# Nanobody swaps against 4-vinyl reductase 4VR

The target is 4-vinyl reductase 4VR from Methanococcales.

Target sequence: MAQIPLDILKNTNRPTLGDSINTVLFRIIRFADLEKYLGDGANAVLYASGKKFGESLDLKSVDDVIEFCKDNKIGIVEIVNENPLQVRVYECITCSGLPKMGKTLCHFEGGFIAGCLENIFGKKVQVKETHCAGLGHEYCQFDVKILG

Starting nanobody, numbered sequentially along the chain: QVQLQESGGGLVQAGGSLRLSCAASGGIFQLYGMAWFRQAPGKAREFAAGIRTSGSTTDYEDSVKGRFTISRDNAKNTMYLQMNSLKPEDTAVYYCAAGYASYLFRLPQGEPYNYWGKGTQVTVSS

The predicted pose of the binder on its target:
């Protein structure tokens, strides 16, 4: 399960169209193929994939995570509480603006947060999404458990 | 929740140096942007220096730029303020402050800071 390095993914040749894409195209890819084939297993795969991606970035601080997410338009991230540790994401690329669907949606982002925070804290981290547009909330929020 | 304790204050002659420390306990230090504020006699408390969670992004009040250096050691849960070329106008109580990292508080000057130490006195004689 080799992760394609970020440096390689940044190699683009789009002189006319540029490197931006619509949120809708991202969401079509995010929701269409993976969940169709994996059913309930998609959540675990998305979390694991996000975790590997977060680990690969080797971000050194919480502010680096916040800046990376803002700069790449993934979402607006903040720490809202320490005990329990809670991370909130506004304007999440995956779920912001989607209707209530009775479930959480931001499994990749949860994994991403976990992978980033493991590097920063030097400890194992578990992340659970507790707030999401899919549950009817106006933001995503994640409970973070540091496992020693 | 985090608790902050300053140390290193004292009396020093103009032109001298002091190093302040702010020890943090009871929290996860890496979650916080940190700052030093100071309050001179009869004046409002003012921002002096700030440092983000990374330790590489800092900001300084103009009057201390080039003389003060803020730093942090995340392994020791401690922030520092190295104060060189001290002047009598640097005389103040120096307070350590901490706030959760967020998009809105990306630069320490942009408070709010939720947690404060009790302060340490710095006195610079002519």
């Amino acid at each position: 399960m080799a992760q394609i390095p970020l440096d390689i993914l940044k190699n683009t040749n789009r002189p006319t169209l540029g490197d931006s894409i619509n949120t809708v195209l991202f969401r079509i890819i995010r929701f269409a193929d993976l969940e169709k084939y994996l059913g309930d297993g998609a959540n675990a795969v998305l979390y694991a994939s996000g975790k590997k991606f977060g680990e690969s970035l080797d971000l050194k601080s919480v502010d680096d995570v916040i800046e990376f997410c803002k700069d790449n338009k993934i979402g607006i991230v903040e720490i809202v509480n320490e005990n329990p540790l809670q991370v909130r994401v506004y304007e999440c690329i995956t779920c912001s603006g989607l209707p209530k669907m009775g479930k959480t949606l931001c499994h990749f982002e949860g994994g991403f947060i976990a992978g980033c925070l493991e590097n920063i804290f030097g400890k194992k981290v578990q992340v659970k999404e507790t707030h999401c547009a899919g549950l009817g909330h106006e933001y995503c929020q994640f409970d973070v458990k540091i496992l020693g | 929740q985090v608790q902050l304790q300053e140390s290193g204050g004292g009396l020093v002659q103009a032109g001298g140096s002091l190093r302040l420390s702010c020890a943090a306990s009871g929290g996860i230090f890496q979650l916080y942007g940190m700052a030093w504020f100071r309050q001179a006699p009869g004046k409002a408390r003012e921002f002096a220096a700030g440092i983000r969670t990374s330790g590489s992004t800092t900001d300084y009040e103009d009057s201390v730029k080039g003389r003060f250096t803020i730093s942090r050691d995340n392994a020791k849960n401690t922030m520092y303020l190295q104060m060189n070329s001290l002047k009598p106008e640097d005389t103040a109580v120096y307070y350590c402050a901490a706030g959760y990292a967020s998009y809105l508080f990306r630069l320490p000057q942009g408070e709010p800071y939720n947690y404060w130490g009790k302060g340490t006195q710095v006195t610079v004689s002519s």

Every structure and outcome here is computed by predicting the complex and assessing its interface; none is measured.

## CDR3 and CDR1

The first design is A101P. Binder A101 rests against target V62 and forms a backbone hydrogen bond with target I79. If this swap goes ahead, the baseline, for now the starting nanobody, is predicted to remain the better binder. Proline touches target D63 and I66 instead, the I79 bond disappears, and binder Y100 trades its packing against target V80 and E82 for a hydrogen bond to E82. Proline has no backbone NH to donate, which probably spoils the pairing with the target strand.

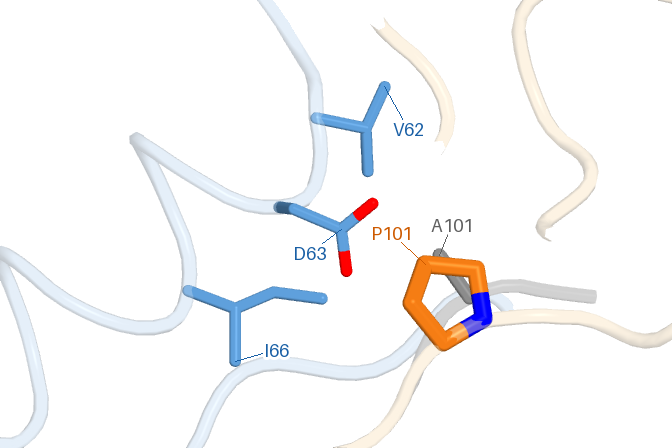
A101P beside target V62, D63 and I66, with the old side chain gray, the new one orange and target residues blue. Throughout, dashed lines are the polar contacts of just the one model drawn; a bond that most other predictions lack is treated as absent in the text.

Binder G33, in CDR1, has no lasting contact with the target. Introduce G33N and what you get is a predicted improvement in binding. Asparagine makes no lasting contact either, while binder Q30 loses its packing against target F121 and binder T53 loses some hydrogen bonding to target D63. The contacts do not explain the gain. G33N joins the baseline.

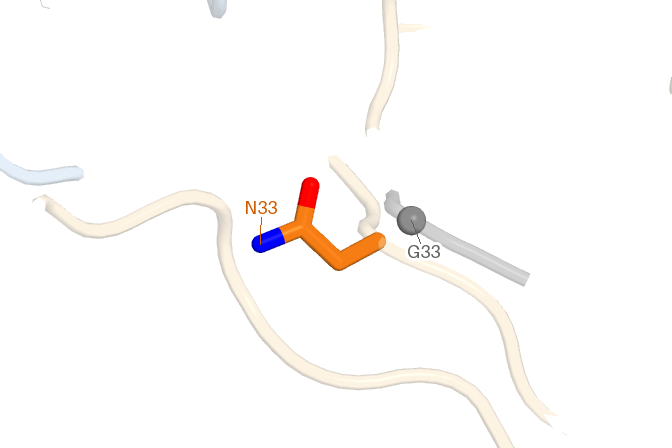
G33N, with no target residue near enough to be drawn.

Next is L31I+Y32E. Binder L31 nestles among target I79, E82, L85 and F121, while binder Y32 touches and hydrogen-bonds to E82. What the pair does, basically, is reduce predicted binding sharply. The variant cannot be placed reliably on the target. Isoleucine may fit the patch poorly, and glutamate may repel target E82, but the two effects cannot be separated.

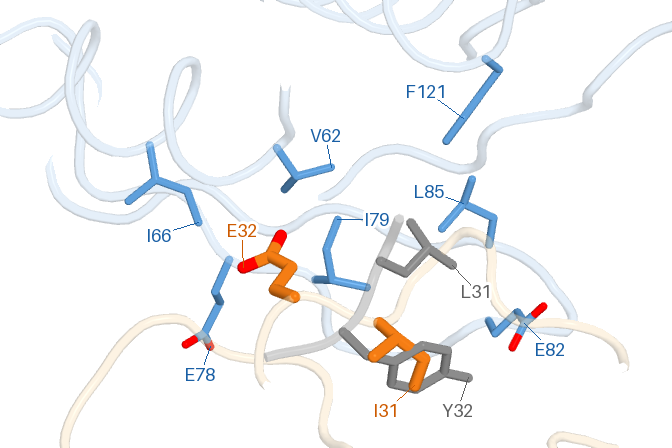
L31I+Y32E laid onto the earlier design's pose, with target V62, I66, E78, I79, E82, L85 and F121.

## Around target D63 and the I79 strand

T53S removes a methyl group from a CDR2 residue that hydrogen-bonds to the backbone of target D63. Flagging this swap: predicted to be far looser than the baseline. Serine keeps the bond, but binder A101 loses its packing against target V62. Threonine's branch may help hold the local shape, though so small a change in contacts hardly accounts for the drop.

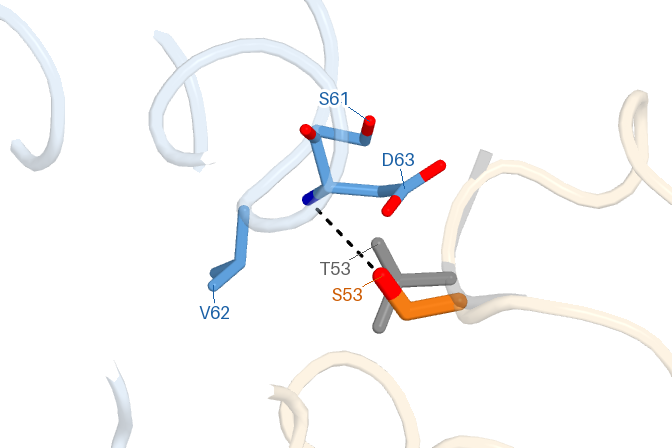
T53S near target S61, V62 and D63.

Y100R replaces a CDR3 ring that lies along target I79, V80, N81 and E82 and hydrogen-bonds to the E82 backbone. If it goes ahead, the baseline is expected to be the better binder by far. Arginine contacts only target I79, through packing and a bond to its backbone, and binder Y103 comes away from target I66. A narrow, flexible side chain probably cannot cover this stretch as a flat ring does.

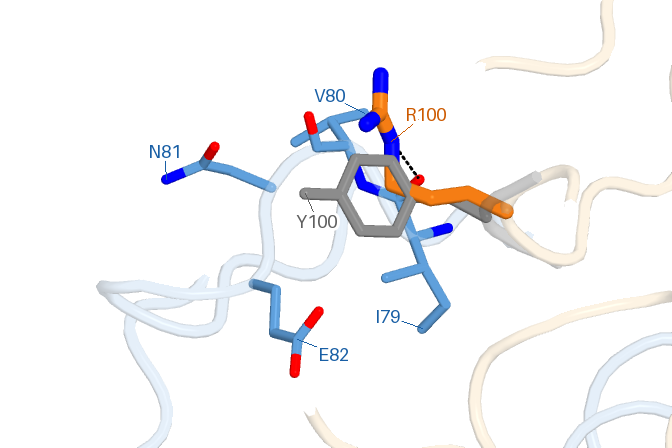
Y100R alongside target I79, V80, N81 and E82.

Binder S54 only grazes target S61, D63 and D64. Introduce S54Y and the result is a steep decline in modelled binding. Tyrosine leans on target K60 and S61, and binder S102 gains a hydrogen bond to target E78, but binder A101 loses contact with target V62. Making room for the ring may shift the nanobody at a cost that the added contacts do not repay.

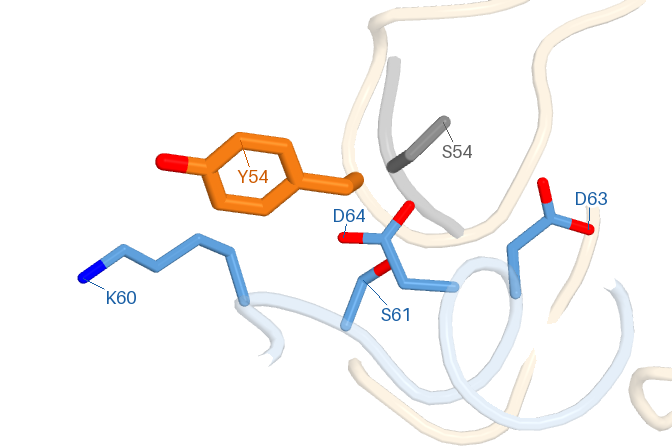
S54Y with target K60, S61, D63 and D64.

## The patch around target F121

L31F enlarges the binder leucine that sits against target I79, E82, L85 and F121. What this swap does is cut predicted binding severely. No dependable arrangement of the complex emerges, so there are no new contacts to read. Phenylalanine is also hydrophobic, which suggests that this patch selects for size and shape as well.

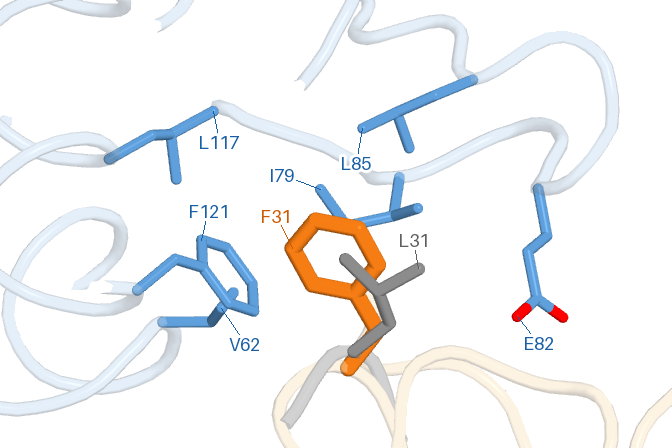
L31F among target V62, I79, E82, L85, L117 and F121.

Binder Q30 brushes target V62, I120 and F121. Flagging Q30Y: computed to be much looser than the baseline. Tyrosine settles against target F121, while binder I28 loses its own contact there. The ring may simply displace a better-fitting partner.

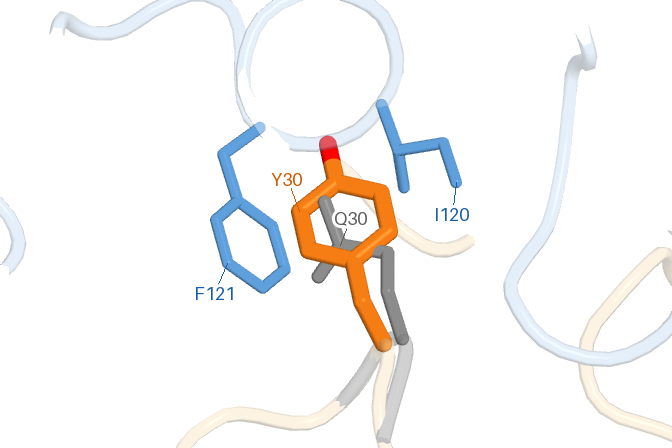
Q30Y next to target I120 and F121.

## CDR2 and CDR3 across the helix and strand

T53R+S54H changes the binder threonine bonded to the backbone of target D63, along with the serine that skims target S61, D63 and D64. If both swaps go ahead, the baseline is predicted to bind far better than the result. The modelling finds no trustworthy placement for this design. Crowding may outweigh any attraction between arginine and the acidic surface, though neither swap can be blamed alone.

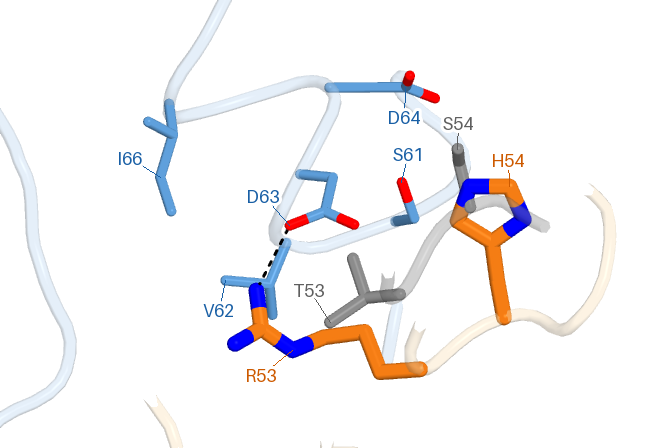
T53R+S54H with target S61, V62, D63, D64 and I66.

Binder S102, in CDR3, makes only glancing contact with target I66, V77 and E78. Introduce S102G and predicted binding improves. Glycine itself touches just as little, but binder Y103 gains a backbone-to-backbone hydrogen bond with target V77. Binder L104 now rests on target E78 and bonds to it through its own backbone, while binder A101 loses its packing against target V62. Glycine's flexibility probably lets the loop lie closer along the strand. S102G is carried forward with G33N.

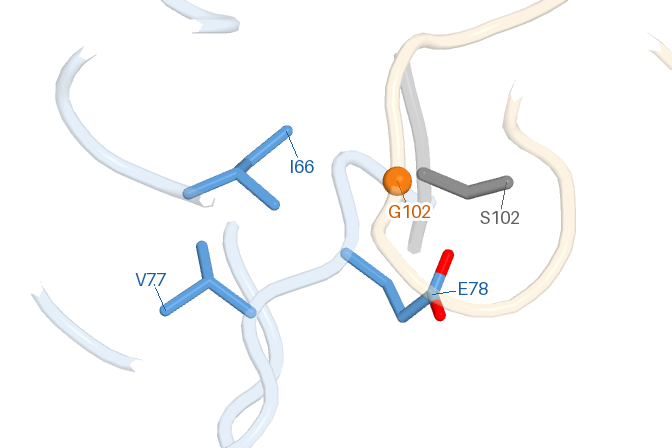
S102G near target I66, V77 and E78.

In this baseline, binder A101 still pairs its backbone with that of target I79. What A101I does, in the prediction, is reduce binding drastically. The nanobody has no reliable docking position. Taken with the proline result, this suggests that the site needs both a small side chain and a backbone free to pair.

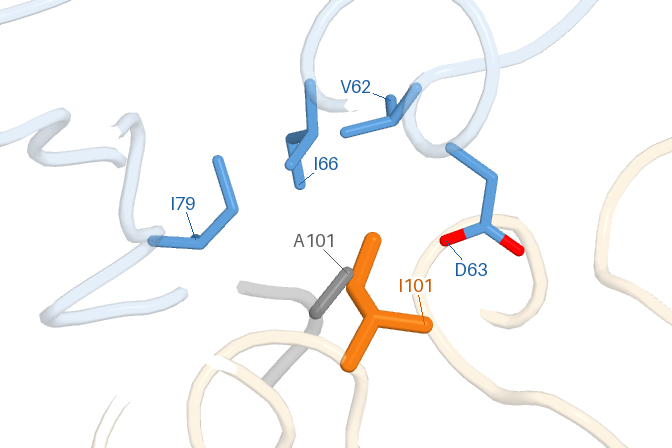
A101I amid target V62, D63, I66 and I79.

L104F+P108V alters CDR3, where L104 touches target I76 and E78 and P108 has no persistent target contact. Flagging the pair: predicted to be tighter than the baseline. Phenylalanine keeps leucine's contacts, including the backbone bond to target E78, and also reaches target Y90, while valine stays out of the interface. Binder Q30 gains packing against target I120, and binder R52 and R106 lose their salt bridges to target E67. Aromatic packing on Y90 is a plausible cause, but P108V could also help by reshaping the loop. Both swaps enter the baseline.

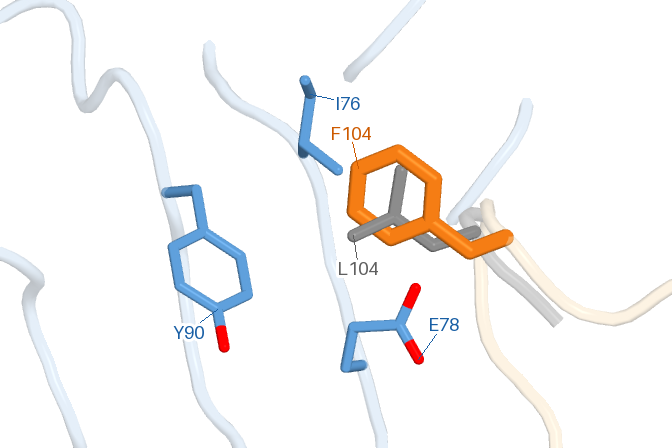
L104F with target I76, E78 and Y90.

## The rim beside target D63

Binder S54 now lightly touches target S61 and D63. If S54N goes ahead, the baseline is expected to be roughly matched as a binder. Asparagine lies against target D63, and binder T53 picks up target V62. These contacts at the rim seem to add little, and the baseline keeps serine.

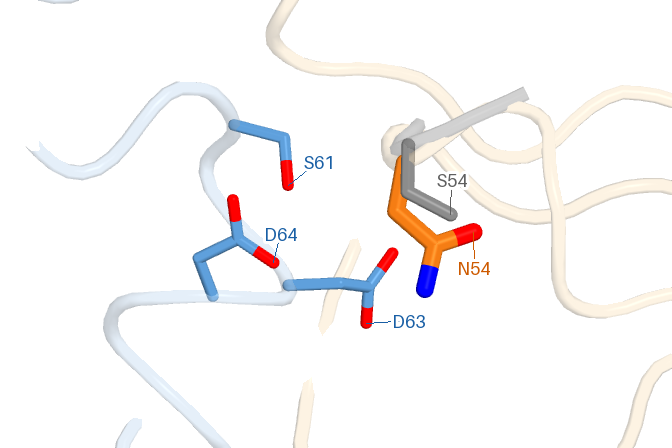
S54N beside target S61, D63 and D64.

The next design strips the side chain from that same serine at the edge of target S61 and D63. Introduce S54G and what you get is no real shift in computed binding. Glycine grazes the same residues, while binder T53 exchanges its bond to the target D63 backbone for packing against V62 and D63. The serine hydroxyl appears dispensable, with bulk the likelier constraint here. The baseline is unchanged.

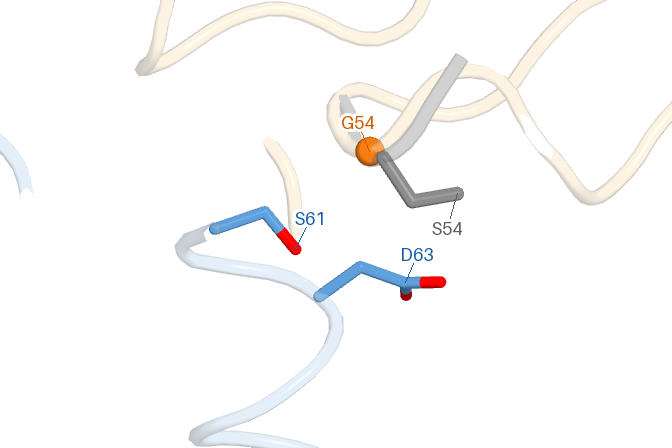
S54G beside target S61 and D63.

Binder N33 sits just within reach of target D63. What N33Q does, basically, is reduce predicted binding. Glutamine holds no stable target contact, although binder T53 gains packing against D63. Since asparagine fares better than both glycine and glutamine, its length may suit a role in supporting the binder's loops, but the contacts do not establish this.

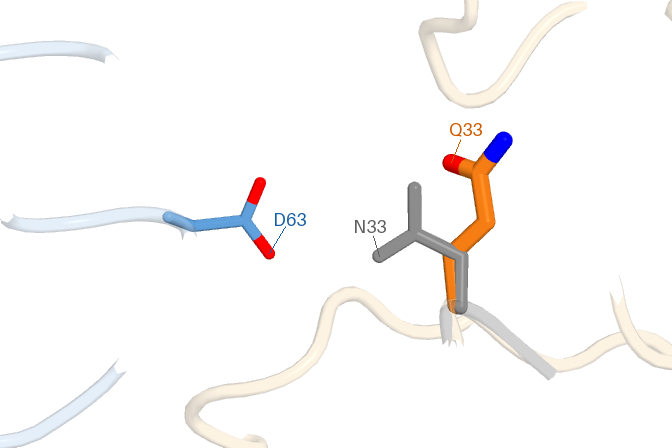
N33Q with target D63.

## Along the helix from target V62 to K70

Binder Y103 lies against target I66, K70 and I76, and its backbone hydrogen-bonds to target V77 and E78. Flagging Y103V: modelled as looser than the baseline. Valine retains all of these partners, so the contacts alone give no explanation. The smaller side chain probably buries less of the same surface.

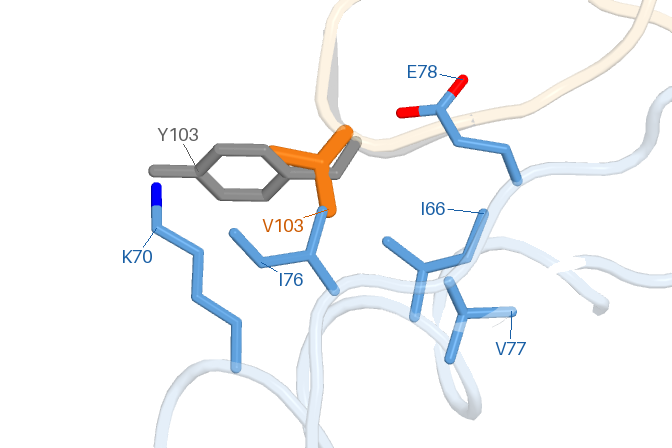
Y103V with target I66, K70, I76, V77 and E78.

T53W replaces a binder threonine that now hydrogen-bonds to target D63 through both backbone and side chain. If this swap goes ahead, the baseline is predicted to be much the better binder. Tryptophan rests on target S61 and the D63 bonds vanish. In CDR1, Q30 loses target I120 and L31 loses target F121, which suggests that the large ring tilts the whole nanobody.

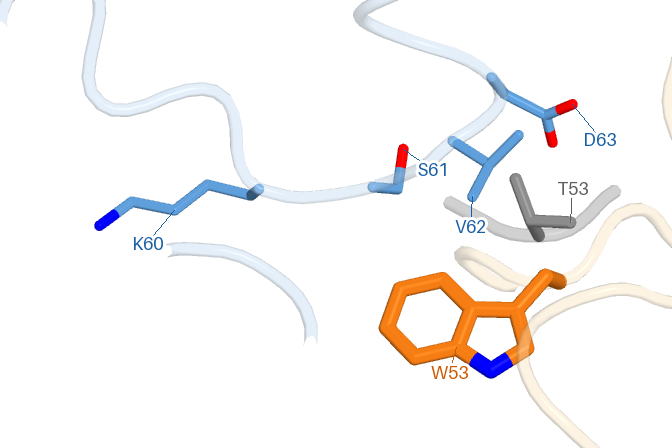
T53W near target K60, S61, V62 and D63.

## The whole interface

The best design is G33N+S102G+L104F+P108V. It is predicted to bind far better than the starting nanobody, and its interface is modelled with confidence.

Final sequence: QVQLQESGGGLVQAGGSLRLSCAASGGIFQLYNMAWFRQAPGKAREFAAGIRTSGSTTDYEDSVKGRFTISRDNAKNTMYLQMNSLKPEDTAVYYCAAGYAGYFFRLVQGEPYNYWGKGTQVTVSS

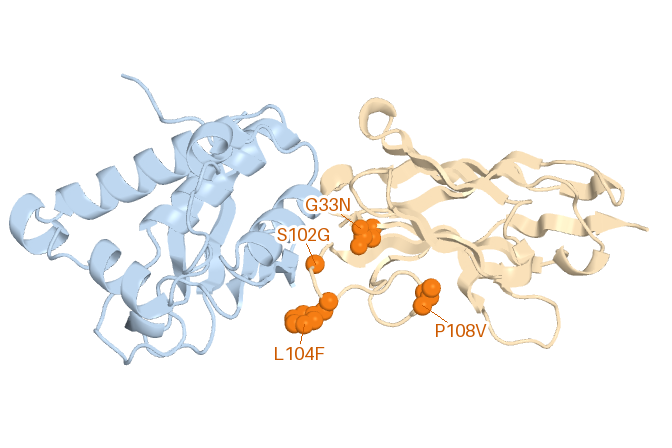
The final complex, with the target pale blue, the binder pale orange and the side chains that differ from the start as orange spheres.

The predictions favor a CDR3 that runs along the target strand from I76 to N81, pairing its backbone with target I79 and V77. In the binder, that means a small alanine at 101 and a flexible glycine at 102, flanked by the broad rings of Y100 and Y103. Binder F104 extends the packing to target Y90, though its benefit is seen only together with V108.

In CDR1, they favor keeping leucine at 31 against target I79, L85 and F121, with binder I28 and Y32 bonding to target E82. Glutamine is preferred to tyrosine at binder position 30, and asparagine to glycine or glutamine at 33. In CDR2, R52 forms a salt bridge with target D63, threonine is the best tested residue at 53, and position 54 accepts serine, glycine or asparagine.

The predictions argue against large rings at binder positions 30, 31, 53 and 54, proline or isoleucine at 101, and loss of the rings at 100 and 103. They also call for care with conservative swaps such as T53S and N33Q, which lower expected binding while changing few contacts.